An aspartate on one of the target's helices lay within reach of two binder loops at once, meeting a tyrosine from one and an arginine from the other. The target was a DUF4878 domain-containing protein from Neisseriaceae, and the binder was a nanobody. Nothing was measured in a laboratory: the structures were predicted, and every effect was judged from a computed score.

Target sequence: MHKMFKWLAVAVVSGVLAACGGGGGSSPESAAKTFVEKSYQGDADAVVAMIHIPEEDKKPGVEEVISGKIKAGVAEQKDYAEKQNGVAEITTEPAQVSPNDSKRATVNVQIKFKNDKTRQDRVRLIEVDGNWKINL

Starting nanobody sequence: QLQLQESGPGLVKPSETLSLTCTVSGGSVLSSLYHWGWIRQPPGKGLEWIGHIDYEGSAKYNPSLENRVTISVDTSKNQFSLKLSSVTAADTAVYYCARFLLLNPGEVLVSYRGQGTLVTVSS

Predicted structure:
């Protein structure tokens, strides 16, 4: 299963978005940027730490399966980035907060690679105890 | 809190199509991790996996049912559905919608299951 991280890949020609400032976790934009950044860097442990695991999946064995699936996806993202000579730039669009739940948001992340290819990753997030985590 | 709620007719005539909808609340069908689908339990028998679908519409079905089953996802309504055609009395069962986590090839884990709805196939 090589498509576990099925972001909507959209070629974006132009439209450089303002760089998202700030660290991970404190805003949906910063969390999404960090997630994409760590994914393409192949930092699997950092990515696993950012993923929201629902309470019903916090069971012996299940967390290990989820972690393994995340690590496989991170390895694929790193491989893709290496084939594009590495990441050149990551920018975020403003978060789209759910009208029905202020603790849920979506952030479109734009990636430009060093070979000038571009990618858009749509990242879903959930706020848990004041921290934004990735909602796969 | 995640909730999965089955809806649809509880009585279906032989040869007709069984049609059920699952409404997801407290979560989103848009997931790169989970799959959505259906299981059923005929009276006095064990659970039978029917099939599952990802949010992009890629479905897999139980080979014993695949000629009669269609599972669909509607991301705009946060719903997914089951259609089972040409039903007979053997299709009488409690039908559950479910959220799946795929384990190994050919293995699934039901990570969350609805309350179930009885569908009776009868004249």
């Amino acid at each position: 299963m090589h498509k576990m991280f099925k972001w909507l890949a959209v070629a974006v020609v132009s439209g450089v978005l303002a760089a998202c400032g700030g660290g991970g976790g404190s805003s949906p934009e910063s969390a999404a940027k960090t997630f994409v950044e760590k994914s393409y860097q192949g930092d699997a442990d950092a990515v696993v730490a950012m993923i929201h695991i629902p309470e019903e999946d916090k069971k012996p064995g299940v967390e290990e399966v989820i972690s393994g699936k995340i690590k496989a996806g991170v390895a694929e993202q790193k491989d893709y980035a290496e084939k594009q000579n590495g990441v050149a730039e990551i920018t975020t669009e403003p978060a789209q907060v759910s009208p029905n739940d202020s603790k849920r948001a979506t952030v479109n992340v734009q990636i430009k690679f060093k070979n000038d290819k571009t990618r858009q990753d749509r990242v879903r997030l959930i706020e848990v105890d004041g921290n934004w985590k990735i909602n796969l | 809190q995640l909730q999965l709620q089955e809806s649809g007719p509880g009585l279906v005539k032989p040869s007709e199509t069984l049609s059920l909808t699952c409404t997801v609340s407290g979560g989103s069908v848009l997931s790169s991790l989970y799959h959505w689908g259906w299981i059923r339990q005929p009276p006095g028998k064990g659970l039978e996996w029917i099939g599952h679908i990802d949010y992009e519409g890629s479905a897999k079905y139980n080979p014993s049912l695949e000629n009669r089953v269609t599972i669909s996802v509607d991301t705009s309504k946060n719903q997914f559905s089951l259609k089972l055609s040409s039903v007979t009395a053997a299709d009488t069962a409690v039908y559950y919608c479910a959220r799946f986590l795929l384990l190994n090839p050919g293995e699934v884990l039901v990570s969350y299951r609805g309350q179930g709805t009885l569908v009776t196939v009868s004249s």

Residues are numbered sequentially along each chain, without an antibody numbering scheme. In the starting model, that aspartate, target D57, formed an acidic patch with target E56. The binder's CDR3 lay across a helical surface made of target V62, V65, I66 and K69. CDR1 reached the target's strand residues R104 and R124 and its terminal L136, while CDR2 sat beside target K6. Each round was compared with the parent, meaning the best design up to that point.

Round 1 made the substitution E56->S in the binder's CDR2, and predicted affinity decreased. The glutamate had rested against target K6 and formed a salt bridge with it. Serine is too short to do the first easily and lacks the charge for the second. That was a plausible cause, although the variant could not be placed on the target with confidence.

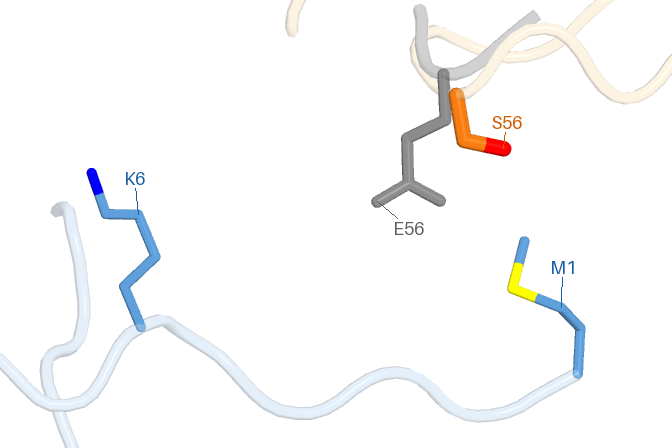
Binder E56->S beside target M1 and K6, with the old side chain in gray, the new one in orange and target residues in blue. The close-ups each come from a single predicted structure, whose polar contacts are dashed; some don't hold up in repeat predictions, and the text doesn't count them.

In round 2, L101->E in CDR3 was strongly disfavored by the calculation. The leucine had nestled against target V65, I66 and K69, and the variant gave no reliable binding geometry. A nearby lysine can make a glutamate look attractive, but much of a lysine side chain is hydrocarbon. The cost of burying a carboxylate beside valine and isoleucine probably outweighed any attraction between the charges.

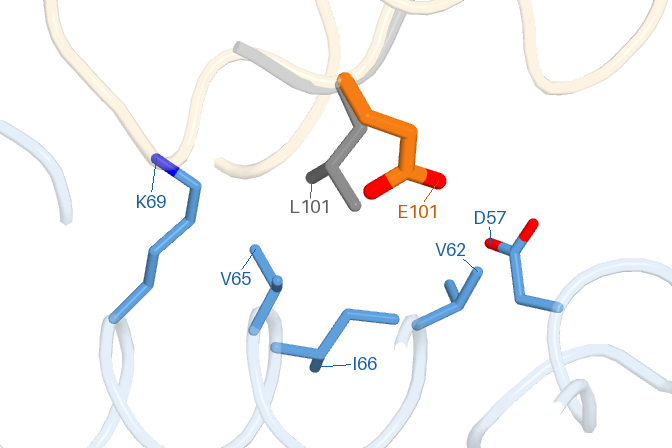
Binder L101->E, laid onto the parent's pose, with target D57, V62, V65, I66 and K69.

S111->V, also in CDR3, was inferior by the score in round 3. The serine had only grazed target E56 and D57, and the valine variant's placement was uncertain, so the contacts explained little. A small polar group may simply suit the edge of an acidic patch better than a branched hydrocarbon does.

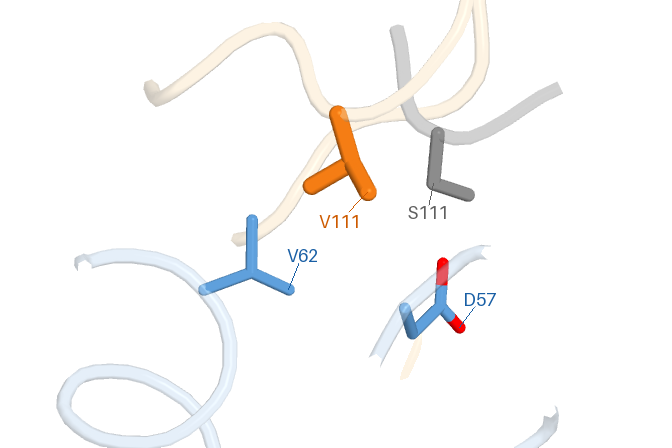
Binder S111->V near target D57 and V62.

Round 4 tried L30->N in CDR1, which was predicted to be deleterious. The leucine had lain along target R124, and a backbone hydrogen bond also linked the two residues. No dependable model of the new contacts emerged. Asparagine, being polar and uncharged, may have given up packing against the arginine's long stem without offering an opposite charge in return.

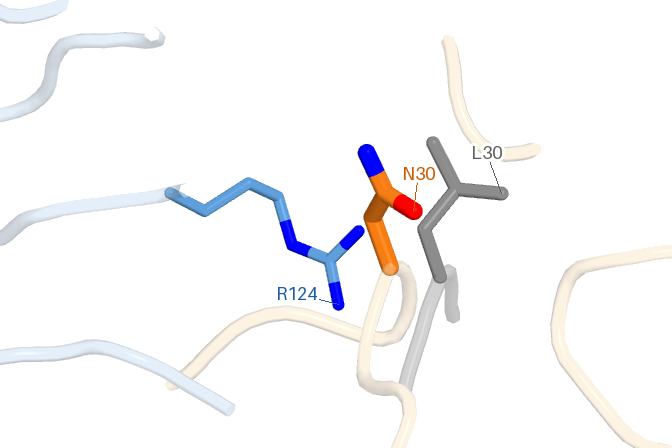
Binder L30->N next to target R124.

With L101->Y in round 5, predicted affinity decreased sharply. The parent's leucine had fitted against target V65, I66 and K69, whereas the tyrosine variant found no convincing position. Taken with the glutamate result, this suggested that the site needed a particular shape as well as nonpolar character, and that a rigid ring tipped with a hydroxyl was a poor match.

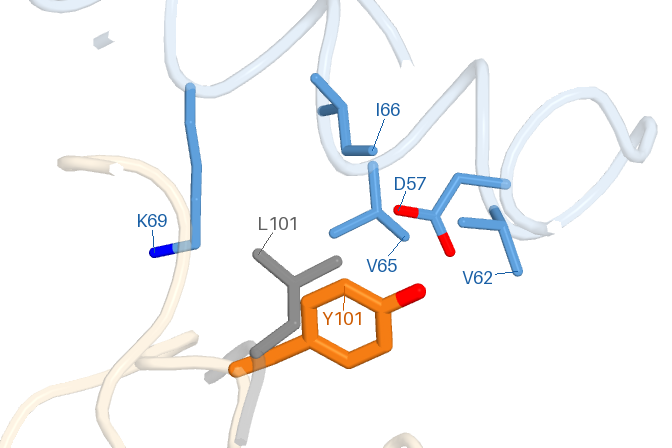
Binder L101->Y among target D57, V62, V65, I66 and K69.

In round 6, the CDR1 substitution S31->M was predicted to destabilize the complex severely. The serine had made a hydrogen bond to the backbone of L136, the last residue of the target chain. Methionine has no hydroxyl and needs considerably more room. Either difference could have mattered, and the variant's model was too uncertain to separate them.

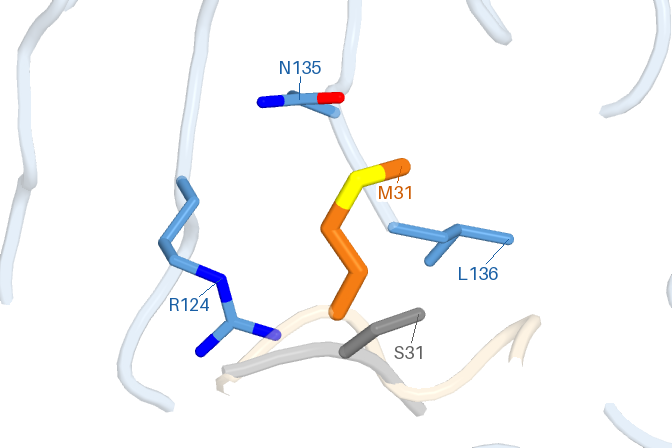
Binder S31->M, superimposed on the parent's pose, with target R124, N135 and L136.

Round 7 introduced R99->H in CDR3, and the result was far inferior by the score. The arginine had pressed against target E56 and formed salt bridges with both that residue and target D57. The variant had no trustworthy arrangement on the target. Histidine is shorter and mostly uncharged near neutral pH, so it probably could not engage the acidic pair in the same way.

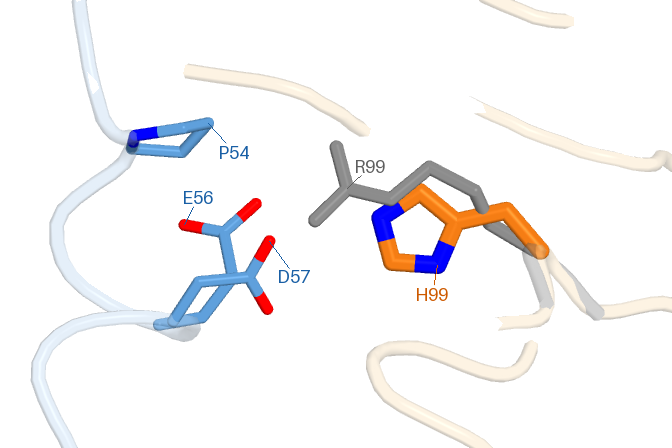
Binder R99->H, placed on the parent's pose, facing target P54, E56 and D57.

In round 8, L30->E was made on the still unchanged starting design, and predicted affinity increased. Glutamate kept the packing and the backbone hydrogen bond that leucine had made with target R124. It also touched target L8 and formed a salt bridge with target R122. Its methylene groups apparently preserved the contact with the arginine stem, while its charge, which asparagine had lacked, complemented these basic strand residues. This variant became the parent.

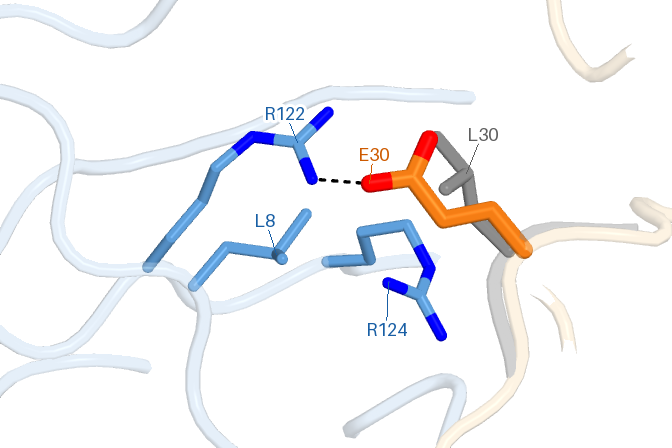
Binder L30->E with target L8, R122 and R124.

L109->Y in CDR3 was favored by the calculation in round 9. Leucine had contacted target V62 alone. Tyrosine retained that contact and added a hydrogen bond to K59, in a neighboring target loop. The position seemed to straddle a boundary, where a ring could cover nonpolar surface while its hydroxyl reached a polar partner. The substitution was carried forward, making the parent L30->E/L109->Y.

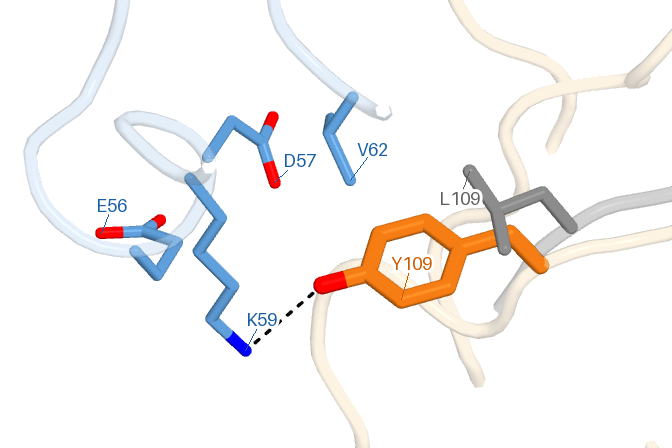
Binder L109->Y beside target E56, D57, K59 and V62.

Round 10 changed the same position with Y109->M, which was predicted to destabilize the complex. Methionine still lay against target V62, but the hydrogen bond to target K59 was gone. So was a hydrogen bond that binder S111 made to target D57 in this parent. Both leucine and methionine had now ranked below tyrosine, supporting the inference that its polar tip contributed something beyond packing. Y109 was kept.

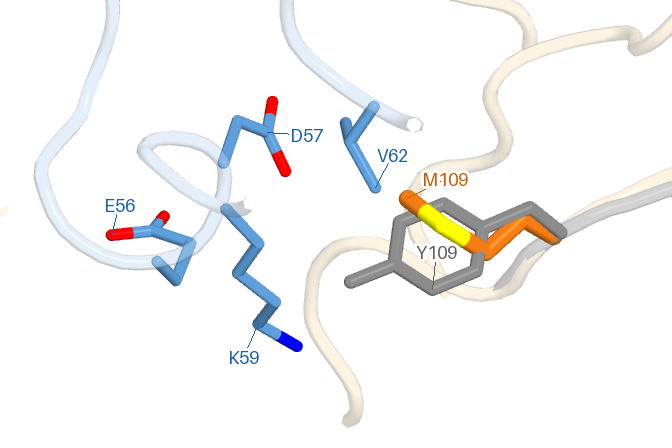
Binder Y109->M beside target E56, D57, K59 and V62.

The calculation strongly disfavored E30->G in round 11. In the parent, the glutamate had formed salt bridges with target R122 and R124 and rested along R124. Glycine kept only the backbone hydrogen bond to R124, and a new contact between binder L33 and target L136 did not compensate. The side chain therefore seemed to provide much of this position's value, though glycine may also have loosened the loop.

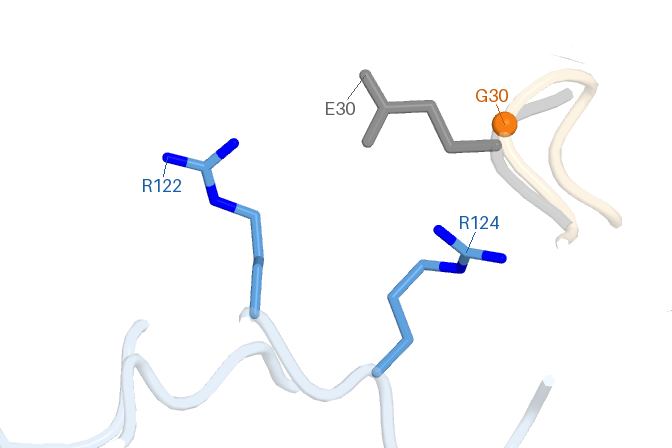
Binder E30->G opposite target R122 and R124.

In round 12, L103->E in CDR3 brought a large decrease in predicted affinity. Both side chains touched target V65, but elsewhere binder Y34 lost its packing against target D57, and binder S111 lost its hydrogen bond to the same aspartate. A contact can persist while its chemistry worsens. Here, a charge set against valine was probably costly and may have disturbed the seating of nearby residues.

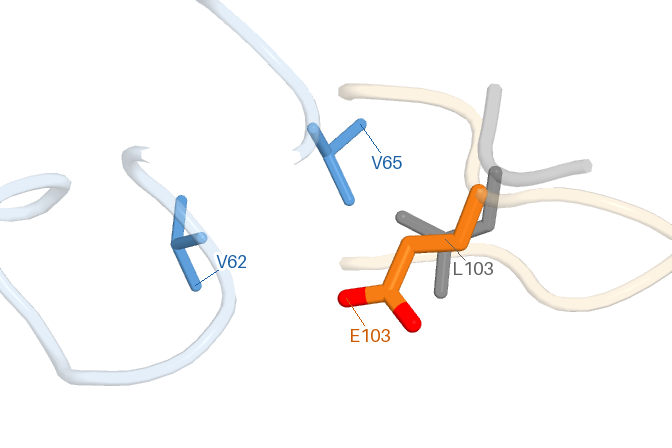
Binder L103->E against target V62 and V65.

Round 13 placed D54->W in CDR2, a substitution predicted to be beneficial. The aspartate had paired with target K6 in the starting model, but it had no consistent partner in the current parent. Tryptophan lay against K3 in the target's N-terminal helix. A broad indole ring can cover the hydrocarbon part of a lysine, which may explain the gain. The parent became L30->E/D54->W/L109->Y.

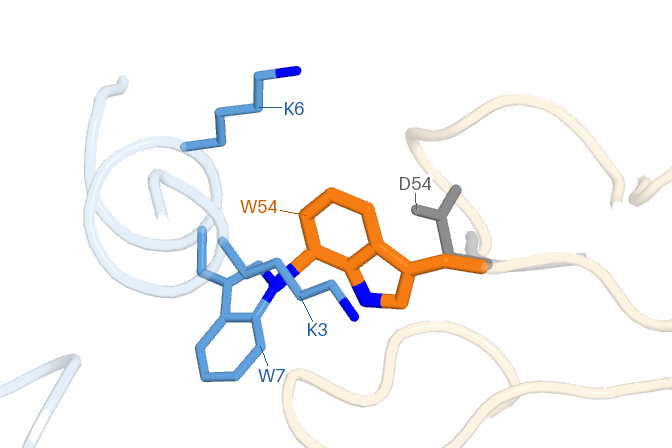
Binder D54->W, with the earlier binder laid onto the new pose, near target K3, K6 and W7.

R99->S was predicted to be highly deleterious in round 14. The arginine had still bridged target E56 and D57, and with serine there the binder could no longer be positioned reliably. As with histidine, the likely explanation was that the acidic pair needed a positive charge on a long side chain, which polarity alone could not replace.

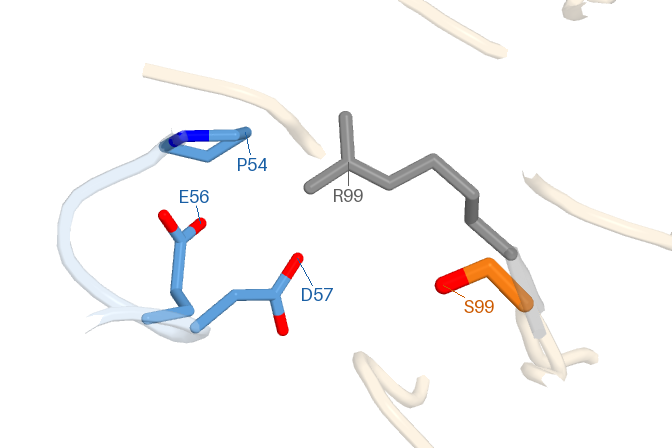
Binder R99->S facing target P54, E56 and D57.

In round 15, L103->W was far inferior to the parent by the score. Leucine had touched only target V65, whereas tryptophan spread over G61, V62 and V65. Binder G26 also gained a backbone hydrogen bond to target R104, and binder L101 gained contact with V65, while the bond from binder S111 to target D57 disappeared. These changes did not readily explain so large a decline. The bulky ring may have shifted CDR3 unfavorably, and the wider contact was no guide to the outcome.

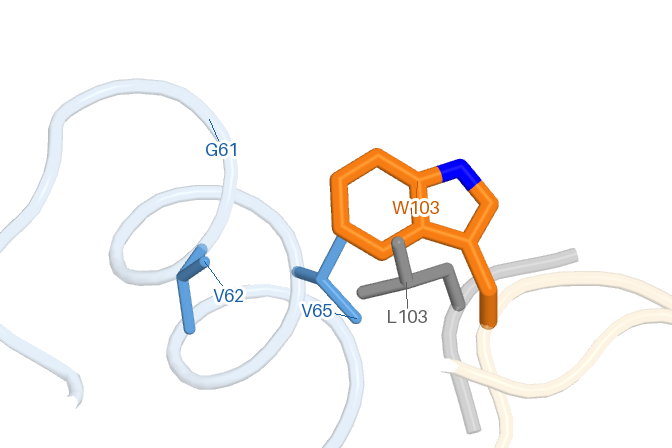
Binder L103->W over target G61, V62 and V65.

Round 16 made Y34->A in CDR1, and predicted affinity decreased steeply. The tyrosine had both leaned against target D57 and formed a hydrogen bond with it. The alanine variant yielded no credible complex. Because the ring and the hydroxyl were removed together, their separate contributions remained unknown.

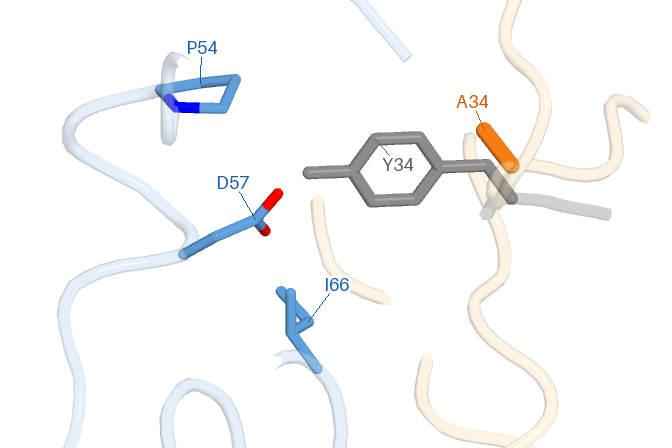
Binder Y34->A with target P54, D57 and I66.

In round 17, N104->S in CDR3 was predicted to be essentially neutral. Neither asparagine nor serine made a lasting contact with the target, consistent with a mild polar exchange outside the interface. The parent kept N104.

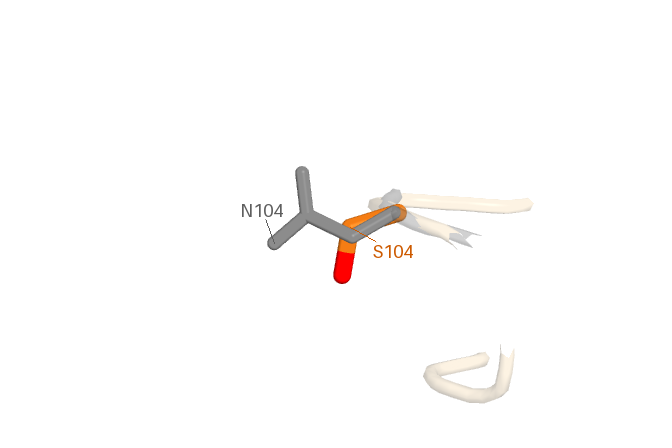
Binder N104->S, with no target residue close enough to be drawn.

The best design overall was L30->E/D54->W/L109->Y. It was far superior to the starting nanobody by the score, and its interface was predicted with moderate confidence.

Final nanobody sequence: QLQLQESGPGLVKPSETLSLTCTVSGGSVESSLYHWGWIRQPPGKGLEWIGHIWYEGSAKYNPSLENRVTISVDTSKNQFSLKLSSVTAADTAVYYCARFLLLNPGEVYVSYRGQGTLVTVSS

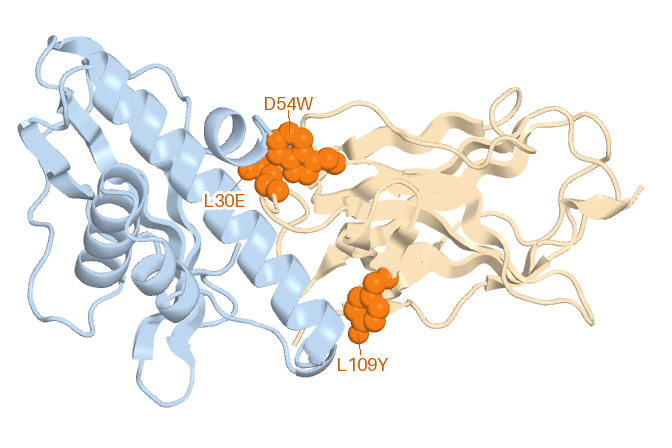
The whole final complex, with the target in pale blue, the binder in pale orange and the side chains that differ from the start as orange spheres.

The predictions favored a binder that matched each part of this site with its own chemistry. At the target's acidic E56 and D57, they favored the long, positive side chain of binder R99, with binder Y34 and the small hydroxyl of S111 hydrogen bonding to D57. On the helical surface of target V65, I66 and K69, they favored medium-sized aliphatic side chains, namely leucines at binder positions 101 and 103. At the target's terminal L136, they favored a small hydrogen-bonding residue, binder S31.

Around that core, the calculation preferred glutamate at binder position 30 against target R124 and, less consistently, R122. It preferred tyrosine at binder position 109, spanning target V62 and K59 and, in the final model, also bonding to the backbone of target E56. In CDR2 it preferred W54 against target K3, and glutamate over serine at binder position 56, although that residue's contact with target K6 was absent from the final model.

The changes to avoid, by these predictions, were negative charges or large aromatic rings at binder positions 101 and 103, bulkier nonpolar replacements for S31 and S111, and any of the shorter side chains tried in place of E30, Y34 or R99.